Fitting a nanobody to a mixed surface on a histidine kinase

A protein surface that mixes oily and charged side chains sets a binder an awkward problem. Covering hydrophobic groups is generally favorable, but covering polar ones strips away water that something else must replace. The site here, on a histidine kinase from Actinomycetaceae, is such a surface, made of beta strands and their neighboring loops.

The target sequence, which may be a single domain of the kinase: MSDAPAILPVDLDRIERALRDVGTHPRPSASNPTQLQVRLGSDLFFVSLSEGDDPWLTVSAARLITRLFSRQAGTLIERANQWNAQRVTPTAFVQTDAQDRSFVFTRLRVSTAHGLSDAQLRTNVNVGLKGGRQALDFIDGVSQPPATTAPTSQRAESDDVS

The starting binder, a nanobody of 123 residues: QVQLQESGGGLVQAGGSLRLSCAASERLDSLSLMGWFRQAPGREREFLAQIVWWNDATYYAESVKDRTTISRDNAKNTVYLEMNNLNADDTGIYFCAAVRFDVDDYGVDYRYWGQGTQVTVSS

Predicted complex (target, then binder):
């Protein structure tokens, strides 16, 4: 006898299971027990559930920009703004260190105050992971293969979480 | 908090080579970047090398990249800096440093620092 998918409170164990279900290998942060990390290719993902009565699921990504033409912070910021203008989530932003090297971060945040089904949780996690990778590739200048050959030619060298 | 401890400094002959170690006090599963810096007397601290913890990508200051290698040993929780063809300009205090990314802190500047180890290059 099957039932409709249950809407349940979100906790870190459910998030970890959802991350595994979409094909990743999350591990807990020793320094932050409310955070999981996932390594996918050249990118770091970090996932957390905030405390309190209205917990927020956060899925973030980070990439250090190493391509010569992508190192200029102004260009990266412009491309991040283009991404944010065209997509609801995840949001992208750029940080530049004292050595003039730039990191691109992405962030998805979802309220869990009313709970999520397992399918909804997997979907939000996957949007954060895949959408994050797509944002990083676009801003890094890697994600735009030739339109006529994209299905049959080599894609940009981002790892594919799908 | 993560504690970092450098070792391997001392007196080195010009033209020689050197290997520095940076040991973390505990296993650090969320460390994002580790790097090496140096500071000569009367000068500003200078970036030398960085290793990206999650994928082992390495980056070097242009001035030293042809003679410098950063590496790590995960079993020992240790990062290394090797430098060849040393000269007097390489004299200074060498620091290991780290950054951790967190959903509450996306800062990219190094904030965990070791005490430093002195390297002196003799003629």

All the structures and binding effects described here are computed, not measured. Residues are numbered sequentially along each chain, without an antibody numbering scheme, and CDR1, CDR2 and CDR3 are the nanobody's binding loops. Each variant is made from the current lead, the best design so far, and compared with it.

The first mutation is Y59K in the binder's CDR2, where the tyrosine rests against target L64 and T66. The variant is predicted to underperform the starting design. The lysine lies against target R101 instead, and binder D109 loses its hydrogen bond to the backbone of target A98. Giving up a hydrophobic contact to put a positive charge beside an arginine is probably a poor trade.

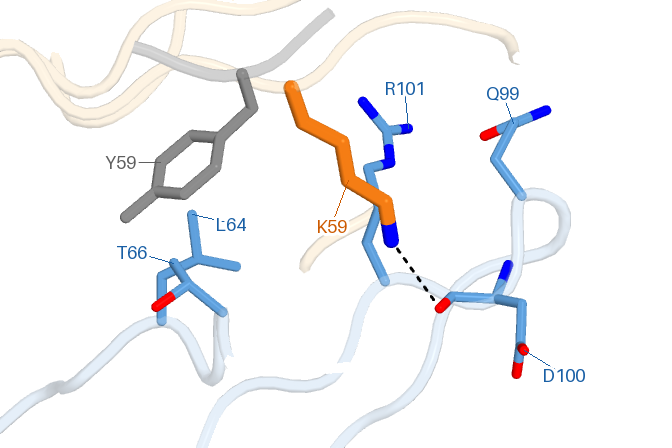
Y59K near target L64, T66 and R101, with the old side chain in gray, the new one in orange and target residues in blue. Here and below, any dashes link polar atoms that lie close in one sampled model; some don't hold up in repeat predictions, and the text doesn't count them.

F101Y adds a hydroxyl to a CDR3 ring that nestles among target F46, A62, F103 and F105. Taken on its own, it appears to disfavor binding strongly in the prediction. The variant cannot be placed reliably on the target, so its contacts are unknown. A plausible reading is that this oily patch offers the hydroxyl neither room nor a hydrogen-bonding partner.

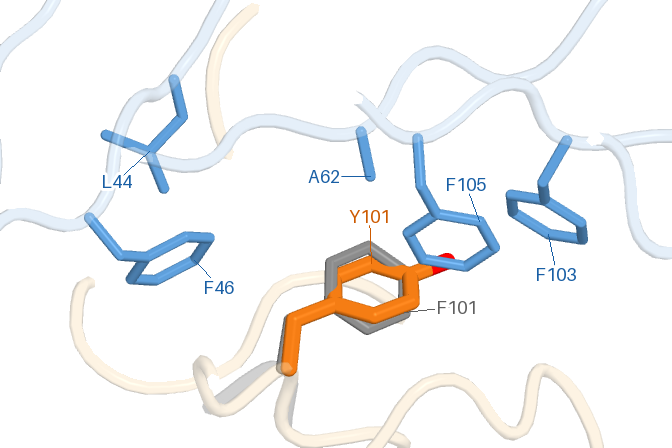
F101Y among target L44, F46, A62, F103 and F105.

W54L replaces a CDR2 tryptophan that spreads over target R39, S42, D43 and L44 and hydrogen-bonds to the S42 backbone. The computed result is probably a worse binder. Leucine keeps a backbone hydrogen bond to R39 and still touches D43 and L44, but both it and binder N55 lose their bonds to S42. The indole's breadth and its NH group probably help seat this loop.

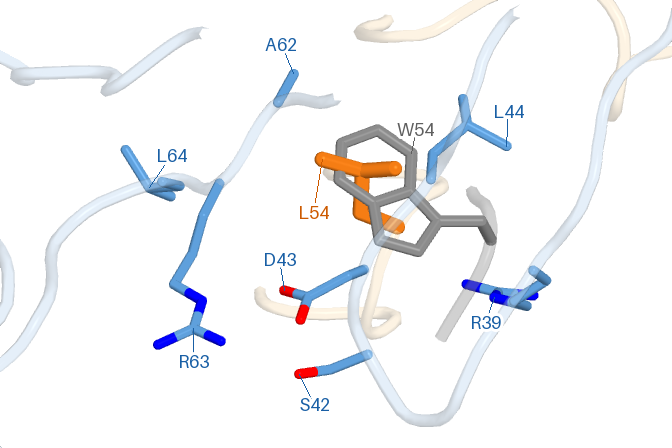
W54L beside target R39, S42, D43 and L44.

G107S and D109E come together in CDR3. The glycine has no lasting target contact, while the aspartate hydrogen-bonds to the backbone of target A98. On this prediction, the pair would make binding stronger, and it joins the current lead. Neither new residue holds a steady contact, and binder N55 and V103 each give up an interaction. The contacts do not explain the gain, and neither mutation can take the credit alone.

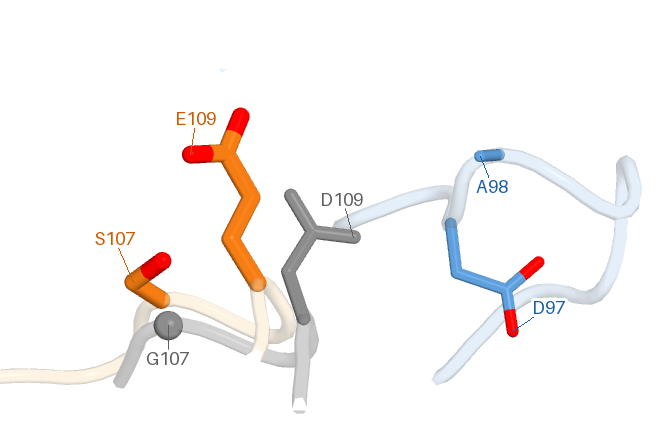
G107S and D109E, shown with target D97 and A98.

Y106Q changes a CDR3 tyrosine that lies against target F46, S60, F93, F105 and R107 and hydrogen-bonds to S60. If tested, it is expected to come out far behind the current lead. No dependable bound arrangement emerges. Glutamine can form hydrogen bonds, but it probably cannot stand in for a broad ring among the target's phenylalanines.

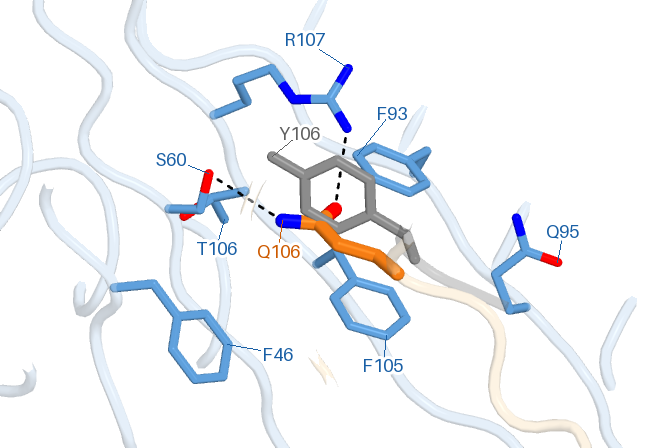
Y106Q among target F46, S60, F93, F105 and R107.

W53I alters a CDR2 tryptophan that only grazes target R39. Should the binder carry it, affinity is predicted to rise, so the mutation is kept. Isoleucine also just brushes R39, but hydrogen bonds appear elsewhere: from binder R100 to target S31, and from the backbones of binder F101 and Y106 to target Q35 and Q95, respectively. The benefit may be indirect, with a smaller side chain letting CDR3 settle better.

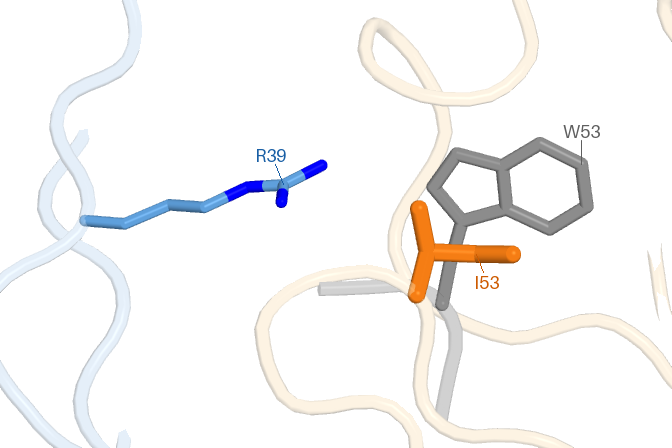
W53I next to target R39.

Y106L puts an aliphatic side chain in place of the CDR3 tyrosine, which now adds a backbone bond with target Q95 to its ring contacts and S60 bond. The variant's predicted binding falls far short of the current lead's. Leucine keeps the Q95 bond and touches target F46, F93 and F105, but loses S60 and R107, while binder F101 loses its bond to target Q35. Hydrophobicity alone seems insufficient without the tyrosine's reach, flat shape and hydroxyl.

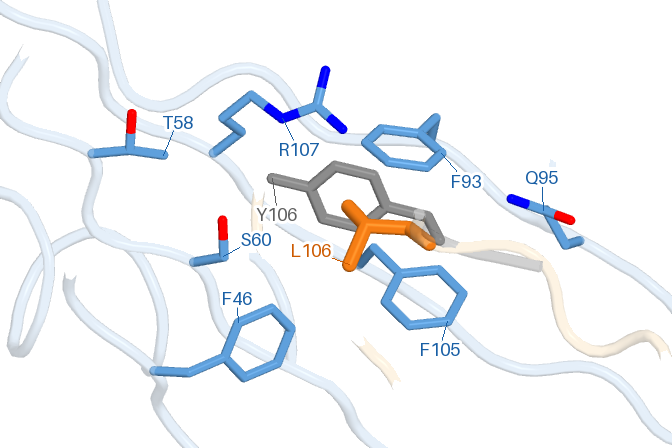
Y106L with target F46, S60, F93, Q95 and F105.

Y59F removes the hydroxyl from the CDR2 tyrosine, which in the current lead touches target L64. By itself, it appears to weaken modelled binding. The ring stays on L64 and also meets target R101, but binder Q50 loses its hydrogen bond to that arginine. Since lysine fares worse here too, the combination of ring and hydroxyl may matter, although the hydroxyl has no evident partner on the target.

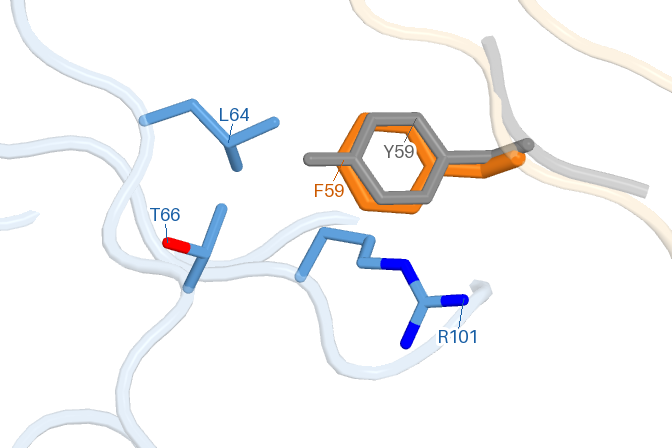
Y59F near target L64, T66 and R101.

Y106L returns, paired with S107T. The binder's tyrosine sits among the target's phenylalanines and bonds to its S60, while the neighboring serine only skims target Q95. The prediction points to a much worse binder. Leucine now lacks contact with target F93 as well as S60 and R107, and threonine remains marginal. Binder V108 slips off Q95, though binder V52 picks up target L64. Y106L alone is already costly, so the effect of threonine is unclear.

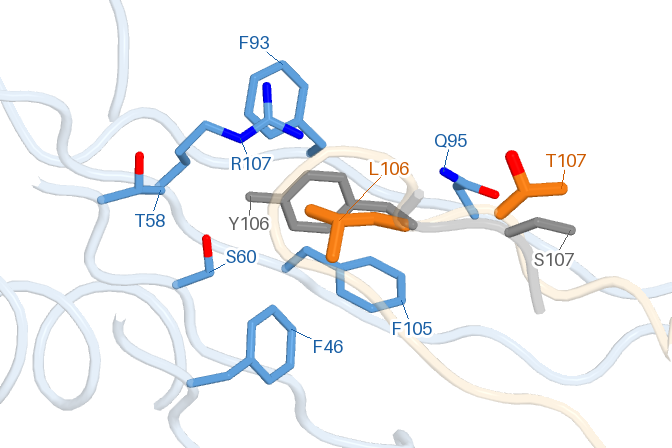
Y106L and S107T with target F46, S60, F93, Q95 and F105.

I53E and V103Q make two binder positions polar. The isoleucine is at the fringe of target R39, and the CDR3 valine rests on target F46, S48 and T58. As computed, the pair would make binding weaker. Glutamate forms a salt bridge with R39, and glutamine hydrogen-bonds to S48 but leaves F46. The new polar interactions may not repay the cost of shedding water and losing hydrophobic contact, though the two mutations cannot be judged separately.

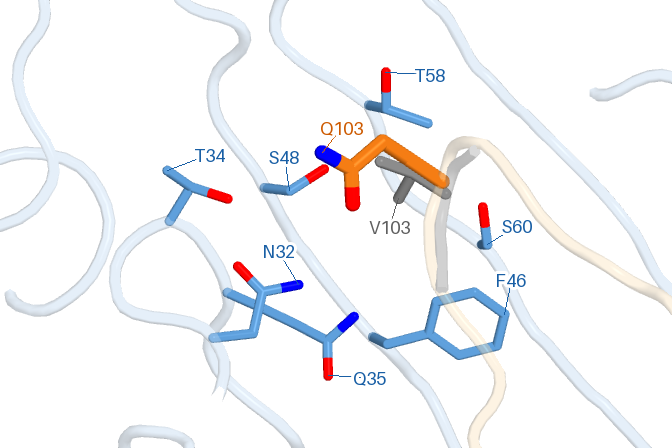
V103Q beside target Q35, F46, S48 and T58.

Y106K places a flexible, charged side chain where the binder's tyrosine meets target F46, S60, F93, F105 and R107. In a test, it would be expected to trail the current lead by a wide margin. The complex cannot be modelled with confidence. Lysine would likely bury a positive charge among aromatic rings and close to an arginine, while supplying none of the tyrosine's flat surface.

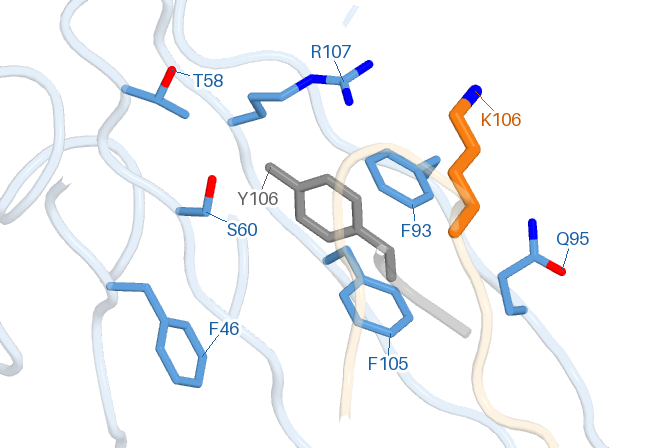
Y106K amid target F46, S60, F93, F105 and R107.

R27L and R100Q remove two positive charges from the binder. Its R27, in CDR1, lies near the target's own R27 and bonds to the backbone of target P28, while its R100 bonds to target S31. With both mutations, predicted affinity holds about steady, and the current lead stays. Leucine makes no stable contact, and glutamine preserves the S31 bond. Relief from charge repulsion may roughly offset the lost P28 bond.

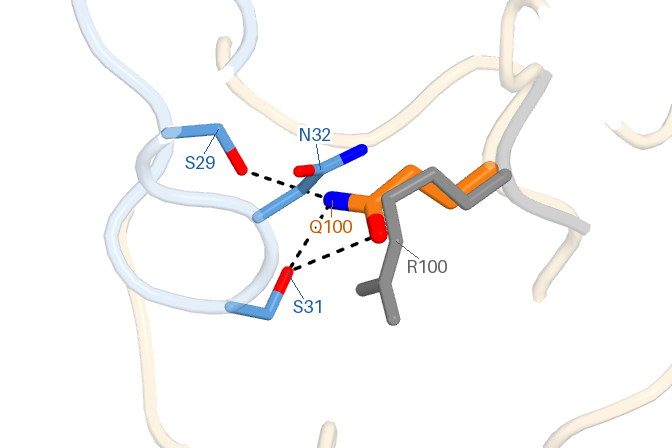
R100Q near target S29, S31 and N32.

E109G strips the side chain from a CDR3 glutamate that has no persistent contact with the target. The variant's modelled binding underperforms the current lead. Glycine makes no steady contact either, so the interface offers no direct explanation. Greater loop flexibility or the loss of negative charge could be responsible.

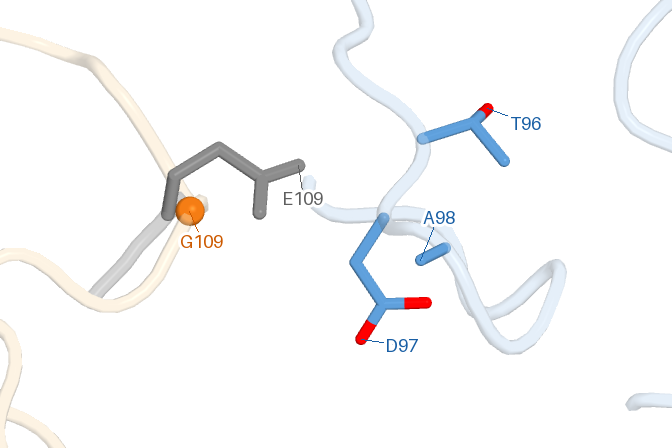
E109G alongside target T96, D97 and A98.

R100G and Y106T shorten two CDR3 residues, the arginine that bonds to target S31 and the tyrosine that reaches across the target's phenylalanines to S60. Together they appear to disfavor binding heavily in the calculation, which yields no trustworthy placement. Given the other replacements at binder position 106, losing the ring is a likely cause, but glycine may also loosen the loop.

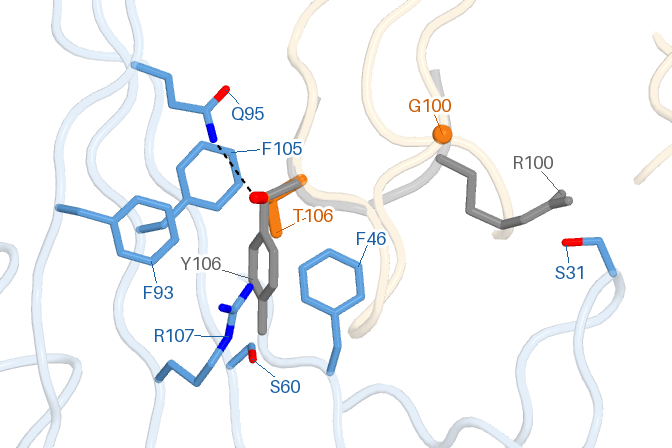
R100G and Y106T with target S31, F46, S60, F93 and F105.

W54T and F101L replace two of the binder's aromatic residues. The tryptophan covers target R39, D43 and L44 and bonds to the S42 backbone, and the phenylalanine sits among target F46, A62, F103 and F105. The computed verdict is probably a far worse binder. Its position on the target is uncertain. Both smaller side chains would plausibly leave gaps, but the loss cannot be divided between them.

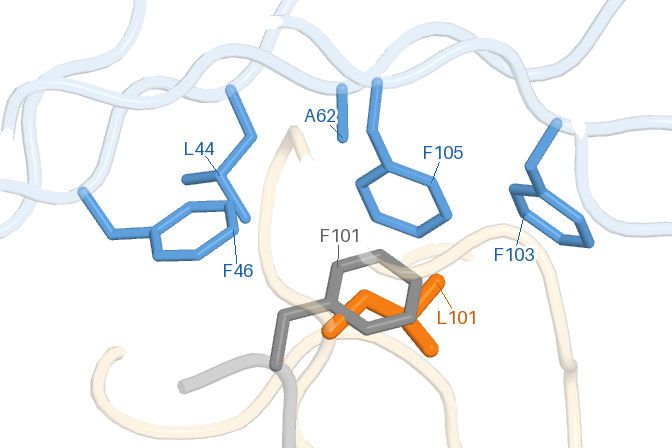
F101L, with the variant laid onto the earlier design's pose, among target F46, A62, F103 and F105.

L33K puts a charge into CDR1, where the leucine touches target F103. On this prediction, binding would be stronger, and the variant becomes the current lead. Lysine still touches F103 and adds a salt bridge to target D97. Binder R27 and S30 gain contacts with target A30, and binder V52 with F103, while binder Q50, N55 and F101 lose hydrogen bonds. Lysine probably suits this boundary because its carbon chain can lie on the ring while its charged tip reaches the aspartate.

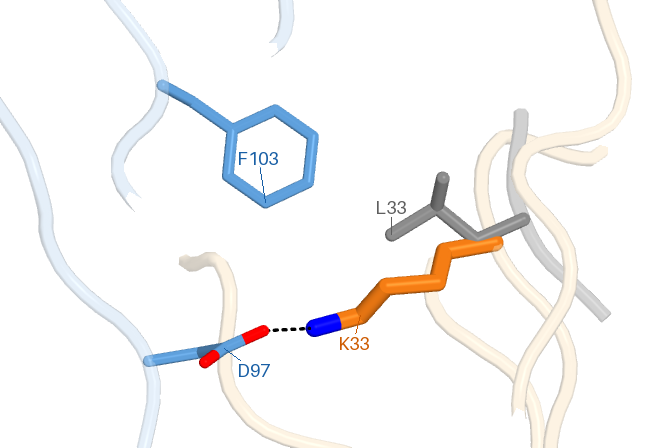
L33K beside target D97 and F103.

S32D changes the adjacent CDR1 serine, which makes only glancing contact with target L44. If tested, it is predicted to land far behind the current lead. No convincing bound structure is found. A larger, charged side chain may be hard to accommodate beside the target's leucine, even though the serine itself does little there.

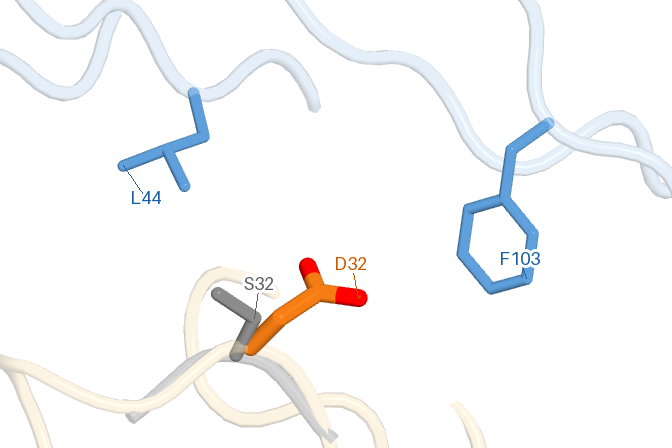
S32D, superimposed on the earlier design's pose, near target L44 and F103.

V108A trims a CDR3 valine that fits against target Q95, D97, F103 and F105. Should the binder carry it, affinity is expected to fall sharply. The model is too uncertain to show new contacts, but alanine would probably leave a cavity where the valine's branches cover the target's rings.

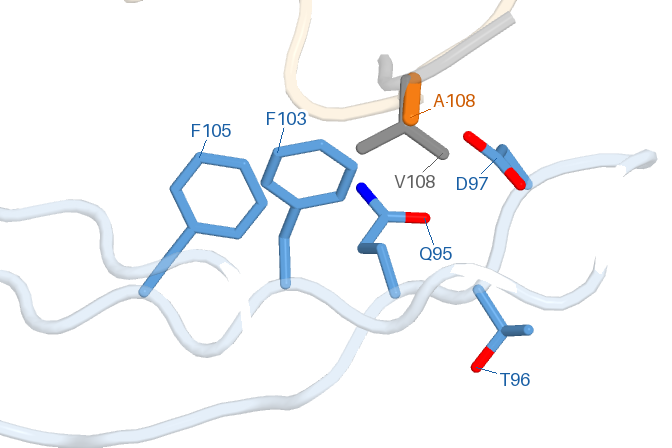
V108A, overlaid on the earlier design's pose, with target Q95, D97, F103 and F105.

The best design overall carries L33K, W53I, G107S and D109E. It is predicted to bind far better than the starting nanobody, and its interface is modelled with confidence. In that model, binder D29 forms a salt bridge with target R27, and binder E109 bonds to the backbone of target A98.

Its sequence: QVQLQESGGGLVQAGGSLRLSCAASERLDSLSKMGWFRQAPGREREFLAQIVIWNDATYYAESVKDRTTISRDNAKNTVYLEMNNLNADDTGIYFCAAVRFDVDDYSVEYRYWGQGTQVTVSS

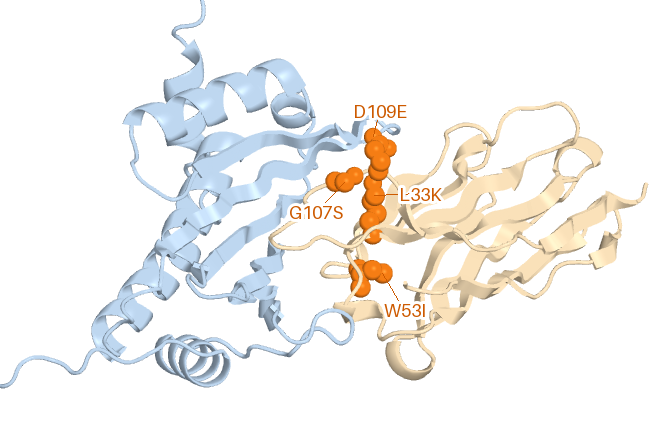
The whole final complex, with the target in pale blue, the binder in pale orange and side chains that differ from the start as orange spheres.

Above all, the predictions favor a closely fitted CDR3 over the target's F46, F93, F103 and F105. That means phenylalanine at binder position 101, valine at 108, and tyrosine at 106, where it combines ring packing with a hydrogen bond to target S60. Valine at 103 belongs to the same patch, although it is changed only as part of a pair. In CDR2, the favored residues are tryptophan at 54, tyrosine at 59, and isoleucine over tryptophan at 53.

Charge is favored at binder position 33, where lysine reaches target D97 while keeping its hydrophobic contact. Serine at 107 and glutamate at 109 are favored as a pair, for reasons the contacts leave open. The predictions argue against adding a hydroxyl at 101, replacing the ring at 106, shrinking 54 or 108, and placing aspartate at 32 or glycine at 109. On this target, a new polar interaction looks most useful when the hydrophobic packing around it stays intact.